Nanobody substitutions against a MIP18 family-like protein

The target is a MIP18 family-like domain-containing protein from Pseudomonadota: MSDASPGDPAAPADSAVAAIDPDLLAALAEVLDPELGISIVDLGLVYRAEWTPEGIAVDMTTTAPTCPFGERMATQAKDALRRRFAETPRVHVRLLWDPPWSPERMTEAGRAALGWEPGAPLSDLLH

The starting nanobody, numbered sequentially along its chain, is: EVQLVESGGGLVQPGGSLTLSCAASGFTIEYHWMAWYRQAPGKKRELVAGILSGDITPYMDSVKGRFTISRDNAKNSVYLQMNSLRAEDTAVYYCATRLPDPDADDGAVIWLWGQGTLVTVSS

The predicted pose of the binder on its target:
């Protein structure tokens, strides 16, 4: 009774969900959401960042689909990657809204910037 | 000129209700983090409730189920409905957002705060 599950083992349960290369993520950290003034990394807007045979592929989102700054952030992400990895033949950045963003994707630093964490020094966020 | 103006604070008995209002001028609230913070005497200012694009509304744990944040984009206003008020809800309540710094060319953002409205919950 060791039959393989009927589900597809190649389903993206493990590898696709967290395919985020730390060097690519570090380059993306300088890109700020202009409405919140918080790094797109700390807001958890980067869904995927990986090396591909074609170069670099990034999937990212916005806090809502109606955000007017999505293309600006995507362009800034592309530019940041090109500066950091100048010999990469292709940098592809795609905006997605499925799955929708949620606040649970924020890092501790991102939540602290908005005063969400208990004990975070709110004075650093004021004035 | 950009500003936030709070109203609706006052004295209320425990178990009572108040609605706070925050009228924004000089910018359109629709695409901005809008939030209510409060500061009780001798305590740090703390987030009470926020509202993001797409109507995502985080709340502090102690107010969840009692307070409701909402916005009306047509009136350019944010509201905090406070029900089942308790003595520990006594504080100055502030409306706040983050905006692009008008004196910066680099896209830096700053906090914008209202002057605050006092809520006192006392028998």
């Amino acid at each position: 009774m060791s039959d393989a599950s009927p589900g597809d083992p190649a389903a993206p349960a493990d590898s696709a969900v967290a395919a985020i290369d730390p060097d690519l993520l570090a380059a993306l950290a300088e890109v700020l959401d202009p409405e919140l003034g918080i790094s797109i990394v700390d807001l958890g807007l980067v869904y995927r960042a990986e090396w591909t045979p074609e170069g670099i592929a990034v999937d990212m989102t916005t806090t809502a689909p109606t955000c007017p700054f999505g293309e600006r952030m995507a362009t800034q992400a592309k530019d940041a990657l090109r500066r950091r990895f100048a010999e990469t033949p292709r940098v592809h950045v795609r905006l997605l809204w499925d799955p929708p963003w949620s606040p649970e994707r924020m890092t501790e630093a991102g939540r602290a910037a908005l005063g969400w964490e208990p004990g975070a020094p709110l004075s650093d966020l004021l004035h | 000129e950009v500003q936030l103006v709070e109203s609706g604070g006052g004295l209320v008995q425990p178990g009572g209700s108040l609605t706070l209002s925050c009228a924004a001028s000089g910018f359109t609230i629709e695409y901005h983090w809008m939030a209510w913070y409060r500061q009780a005497p001798g305590k740090k200012r703390e987030l009470v409730a926020g509202i993001l694009s797409g109507d995502i509304t985080p709340y502090m744990d102690s107010v969840k189920g009692r307070f409701t944040i909402s916005r009306d984009n047509a009136k350019n206003s944010v509201y905090l409905q406070m029900n089942s008020l308790r003595a520990e809800d006594t504080a100055v309540y502030y409306c706040a957002t983050r905006l692009p710094d008008p004196d910066a060319d680099d896209g830096a953002v700053i906090w914008l705060w209202g002057q605050g409205t006092l809520v006192t919950v006392s028998s």

Every structure and effect on binding described here is computed, not measured.

1. Is the Leu52Pro/Arg98His/Trp111Ile mutant predicted to bind more tightly or more loosely than the starting nanobody? Result: Far more loosely. In the starting design, CDR2 Leu52 rests against target Leu36 and Trp101, while in CDR3 Arg98 hydrogen-bonds to the backbone of target Leu36 and Trp111 meets target Leu125. The mutant cannot be placed reliably, and the loss cannot be assigned to any one substitution. The start remains the current lead.

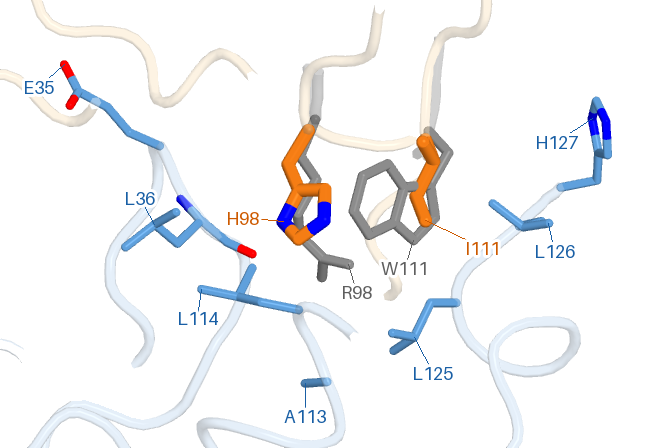
Arg98His and Trp111Ile are laid onto the earlier pose near target Leu36 and Leu125, with old side chains gray, new ones orange and target residues blue. These views use one predicted model apiece and draw its polar contacts as dashes; the discussion ignores those that don't recur across predictions.

2. What is the expected binding outcome of Pro58Tyr/Arg98Ile? Result: Probably greatly diminished binding. Pro58 in CDR2 lies against target Trp116, and tyrosine puts a much larger ring there, while isoleucine removes the hydrogen-bonding group of binder Arg98. No dependable complex emerges, and this pair alone cannot separate the two effects.

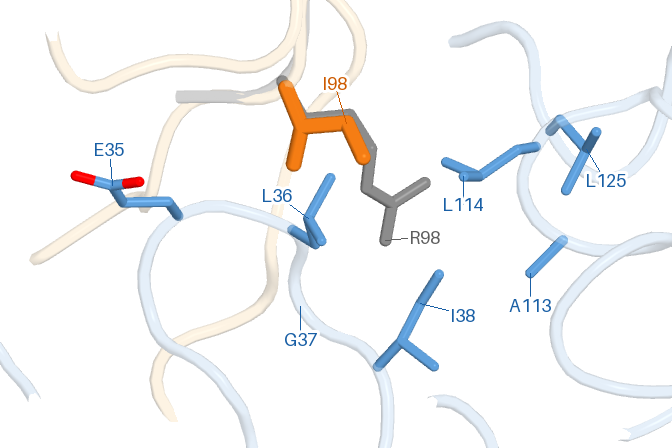
Arg98Ile is overlaid on the earlier pose beside target Leu36, Ala113 and Leu114.

3. What is Val109Thr/Ile110Val/Trp111Pro likely to do to binding? Result: Likely diminish it sharply. In this CDR3 stretch, Val109 grazes target Gly37, Ile110 has no lasting contact and Trp111 leans on target Leu125. Proline restricts the backbone and might reshape the loop, but without a trustworthy model that remains conjecture.

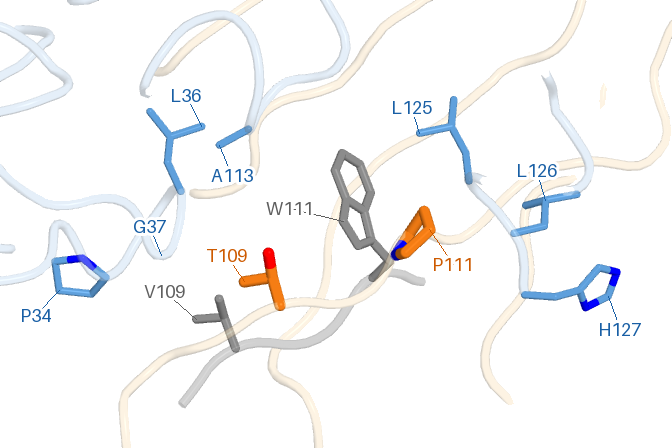
Trp111Pro and Val109Thr appear with target Gly37 and Leu125.

4. Should Arg98Ile alone bind more tightly or more loosely than the current lead? Result: Far more loosely, by prediction, with no settled binding arrangement. This substitution therefore suffices for a loss like that of mutant 2. Isoleucine's side chain cannot donate a hydrogen bond to the backbone of target Leu36, a plausible cause.

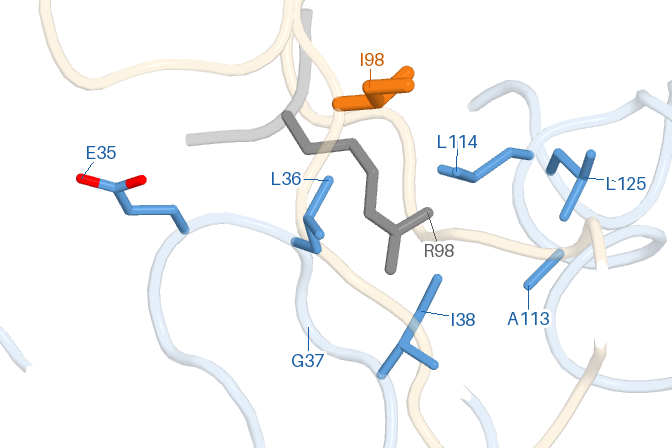
Arg98Ile is superimposed on the earlier pose near target Leu36, Gly37 and Ile38.

5. What outcome is expected from Arg98Leu? Result: Probably much weaker binding, again without a reliable placement. Leucine branches farther from the backbone than isoleucine yet also fares badly. This suggests that the trouble lies in losing arginine's reach and its hydrogen bond to target Leu36.

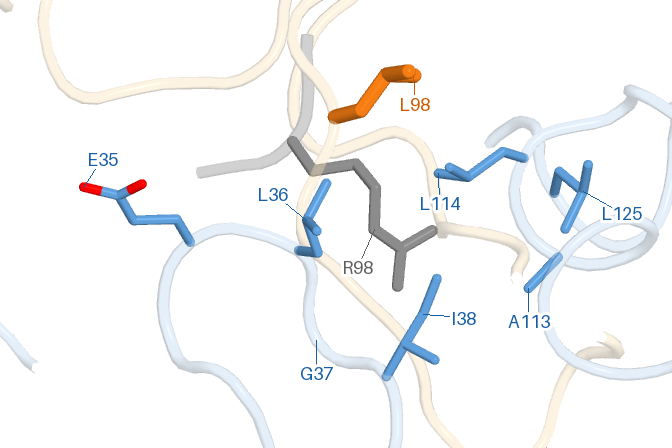
Arg98Leu is laid onto the earlier pose near target Leu36, Ala113 and Leu114.

6. How is Tyr31Val/Pro58Lys/Trp111Val likely to affect binding? Result: Likely reduce it greatly. Small valines replace the rings that meet target Pro68, from CDR1, and target Leu125, from CDR3. Lysine also brings a charge to the position facing target Trp116. The modelled complex is too uncertain to show which change matters.

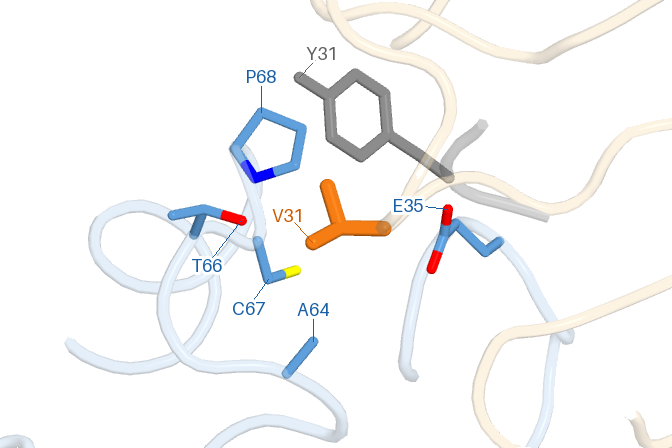
Tyr31Val is shown with target Glu35, Cys67 and Pro68.

7. Is Ile56Phe predicted to tighten or loosen binding? Result: Neither; it is expected to bind about as well. Ile56 in CDR2 touches target Trp101 and Pro103. Phenylalanine keeps both and reaches target Met106, Leu114 and Trp116, while binder Arg98 gains contact with target Ile38 and Ala113. The contacts do not explain why this wider coverage brings no gain, and Ile56 stays.

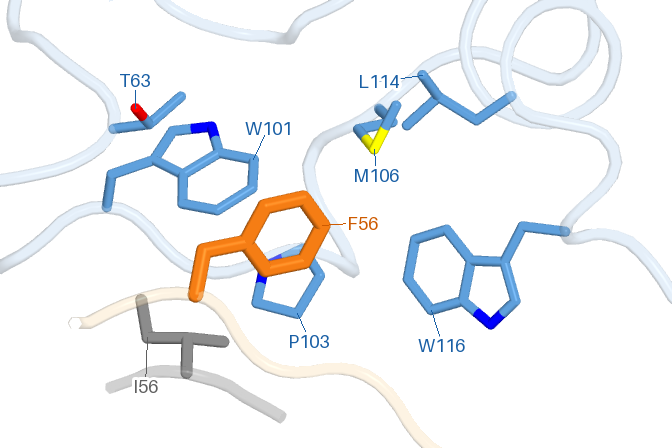
Ile56Phe appears among target Trp101, Pro103, Met106 and Trp116.

8. What is the expected effect of Trp33Ile/Arg98Met? Result: Probably a large loss of binding, with no credible pose. Binder Trp33 spreads across target Leu36, Leu114 and Trp116, a surface isoleucine is probably too small to cover. Methionine is long and flexible but lacks arginine's hydrogen-bond donors. Either change could be responsible.

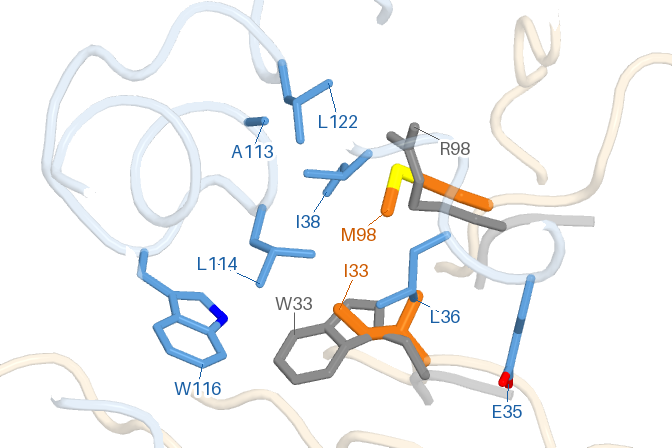
Arg98Met and Trp33Ile are drawn with target Leu36, Leu114 and Trp116.

9. What is Pro58Met likely to do to binding? Result: Likely enhance it. Where proline touches only target Trp116, methionine also extends to target Pro103 and Met106. A flexible, nonpolar side chain seems to suit this hydrophobic patch; the earlier tyrosine and lysine came with other substitutions and cannot be judged alone. This mutant becomes the current lead.

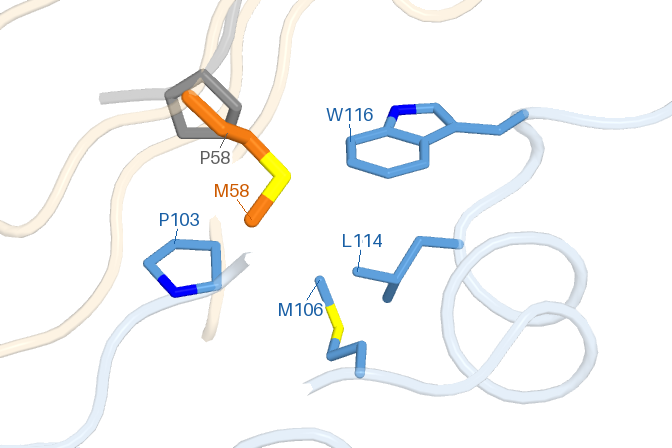
Pro58Met is shown beside target Pro103, Met106 and Trp116.

10. Should Tyr31Phe/Asp55Gly/Asp106Asn bind more tightly or more loosely than the current lead? Result: More tightly, by prediction. In the lead, Tyr31 meets target Pro68 and Phe69, whereas phenylalanine keeps only Pro68. Binder position 55 has no stable contact either way, and the new Asn106 in CDR3 brushes target Leu32 and Arg72. Elsewhere, binder Trp33 gains packing and a backbone hydrogen bond with target Glu35, binder Leu52 loses touch with that glutamate, and binder Val109 reaches target Leu36. Removing negative charges may help against this acidic target, although no substitution is isolated. All three are carried forward.

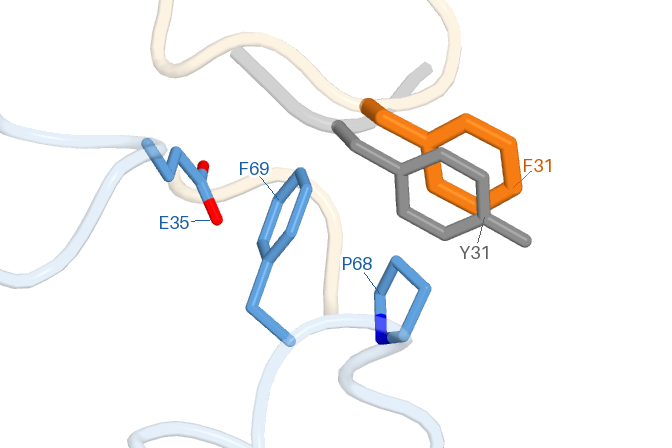
Tyr31Phe appears with target Glu35, Pro68 and Phe69.

11. What binding outcome is expected for Leu52Tyr? Result: Probably severely diminished binding. Binder Leu52 nestles among target Leu36, Thr63 and Trp101. Tyrosine's longer, rigid ring may not fit that space, though the mutant gives no reliable structure in which to check.

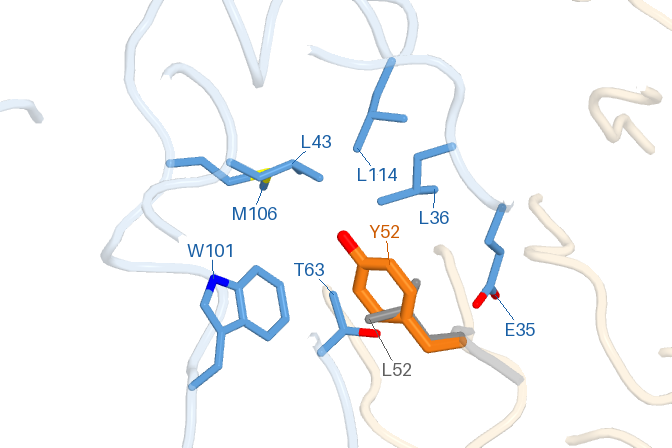
Leu52Tyr is overlaid on the earlier pose among target Leu36, Thr63 and Trp101.

12. What is Ala108Tyr likely to do to binding? Result: Likely little or nothing. Ala108 in CDR3 only skims target Leu32, and tyrosine settles more fully against it. That contact may be too peripheral to matter, and the current lead keeps alanine.

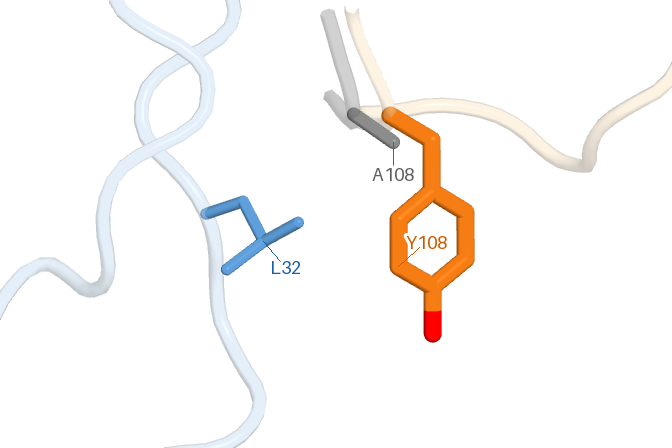
Ala108Tyr is shown next to target Leu32.

13. Is Phe31Asp predicted to bind more tightly or more loosely than the current lead? Result: Neither; computed binding is about the same. Aspartate gives up the ring's contact with target Pro68 and makes only a glancing one with target Glu35. The aromatic contact thus appears dispensable, although Phe31 is retained.

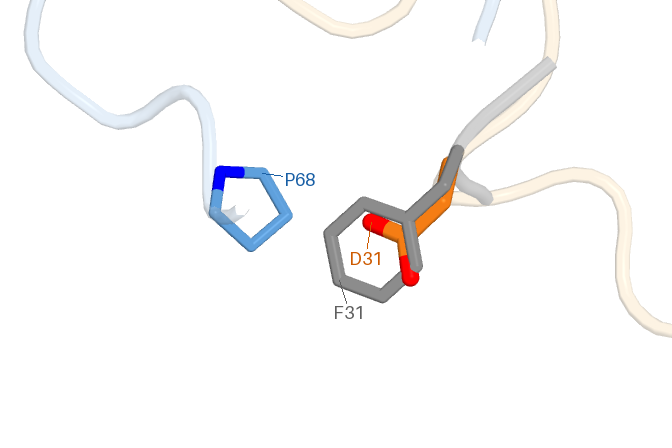
Phe31Asp is drawn near target Pro68.

14. What is the expected outcome of Asp103Ser/Trp111Ala? Result: Probably improved binding. Binder position 103 has no persistent target contact before or after, and alanine gives up Trp111's contact with target Leu125, so the contacts do not explain the gain. Less negative charge or a more relaxed CDR3 could contribute, but neither substitution is tested alone. Trp111 is evidently not essential in this background, and the mutant becomes the current lead.

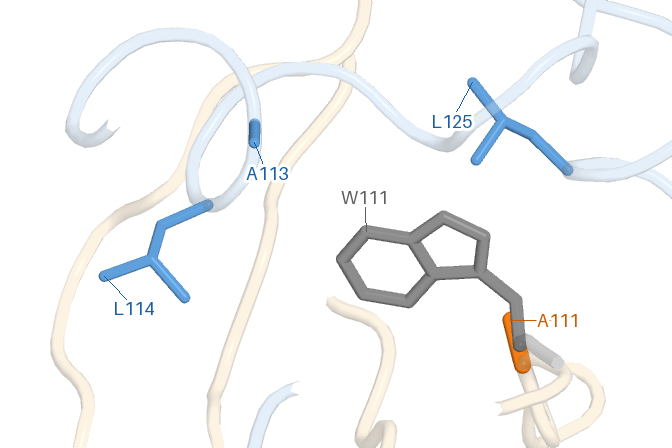
Trp111Ala appears with target Ala113, Leu114 and Leu125.

15. How is Trp33Gln/Asn106Leu likely to affect binding? Result: Likely weaken it greatly. Glutamine preserves Trp33's backbone hydrogen bond to target Glu35 and its packing with target Glu35 and Leu36, but loses target Leu114. Binder Leu106 grazes target Leu32 and Arg72 just as asparagine does, and binder Phe31 gains target Phe69. Losing the broad indole ring looks the likelier cause, though the pairing leaves that unproven.

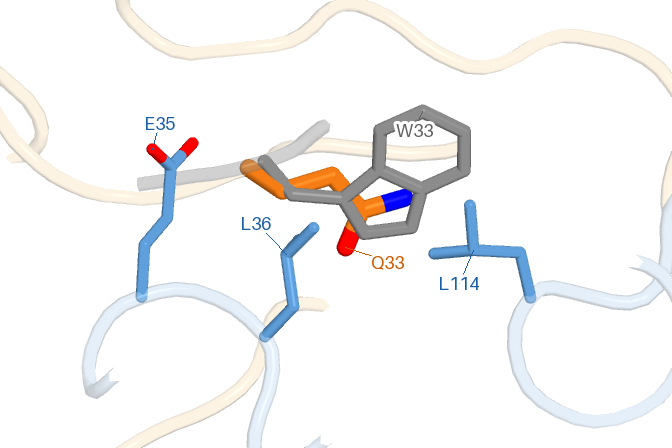
Trp33Gln is shown with target Glu35, Leu36 and Leu114.

16. Should Leu52Arg/Thr57Val bind more tightly or more loosely than the current lead? Result: Far more loosely, by prediction. Arginine forms salt bridges with target Asp33 and Glu35, hydrogen-bonds to target Thr63 and still touches target Leu36, but loses leucine's contact with target Trp101. Val57 drops threonine's faint contact with target Pro103. Binder Ile56 leaves target Trp101 and Pro103 for Ala64, and binder Leu47 gains target Leu114. The new polar bonds apparently cannot repay the disrupted hydrophobic packing of CDR2, and neither substitution is kept.

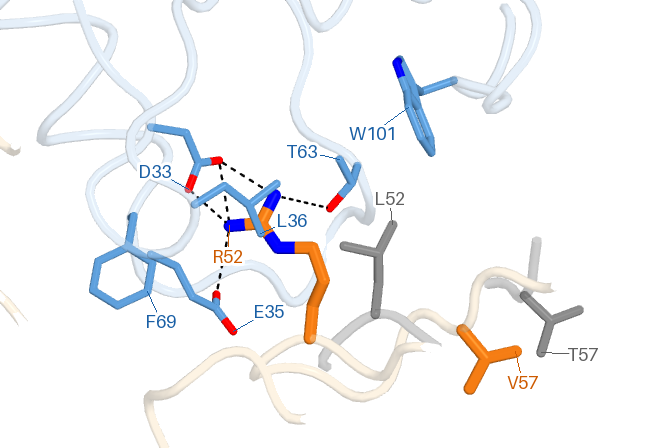
Leu52Arg and Thr57Val appear with target Asp33, Glu35, Thr63 and Trp101.

The best design is mutant 14, which carries Tyr31Phe/Asp55Gly/Pro58Met/Asp103Ser/Asp106Asn/Trp111Ala and is predicted to bind far better than the start: EVQLVESGGGLVQPGGSLTLSCAASGFTIEFHWMAWYRQAPGKKRELVAGILSGGITMYMDSVKGRFTISRDNAKNSVYLQMNSLRAEDTAVYYCATRLPDPSADNGAVIALWGQGTLVTVSS

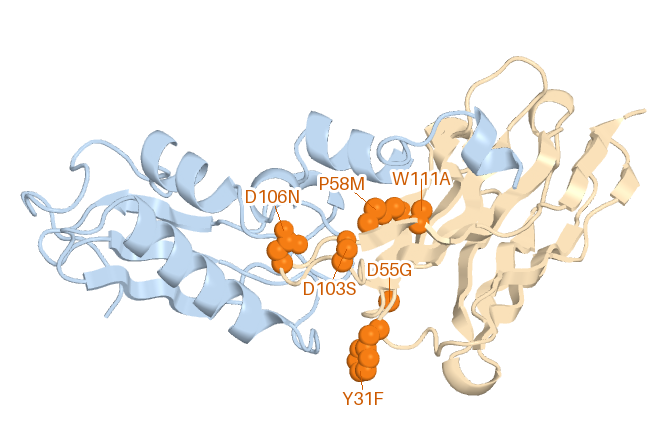
The whole final complex shows the target in pale blue and the binder in pale orange, with side chains that differ from the start as orange spheres.

The predictions favor a binder that grips the target's Glu35–Leu36 loop together with its helical Ala113 and Leu114. Binder position 98 has the clearest preference: arginine, which in the final model hydrogen-bonds to the backbones of target Leu36 and Ala113. A broad tryptophan at binder position 33 appears well suited to bridging target Leu36 and Leu114. Binder Ser53 and framework Tyr37 add hydrogen bonds to target Glu35 and the Leu114 backbone, respectively, though neither is varied here.

In CDR2, the predictions favor nonpolar side chains: leucine at 52 against target Leu36 and Trp101, isoleucine or phenylalanine at 56 against target Trp101 and Pro103, and methionine at 58, which ends up against target Pro103 and Leu114. Binder positions 31, 108 and 111 need no aromatic ring, and replacing aspartates that lack target contacts accompanies gains, though always alongside other changes. The choices to avoid are aliphatic replacements for Arg98, tyrosine at 52 and, on less direct evidence, a smaller residue at 33 or salt bridges gained at the cost of CDR2 packing.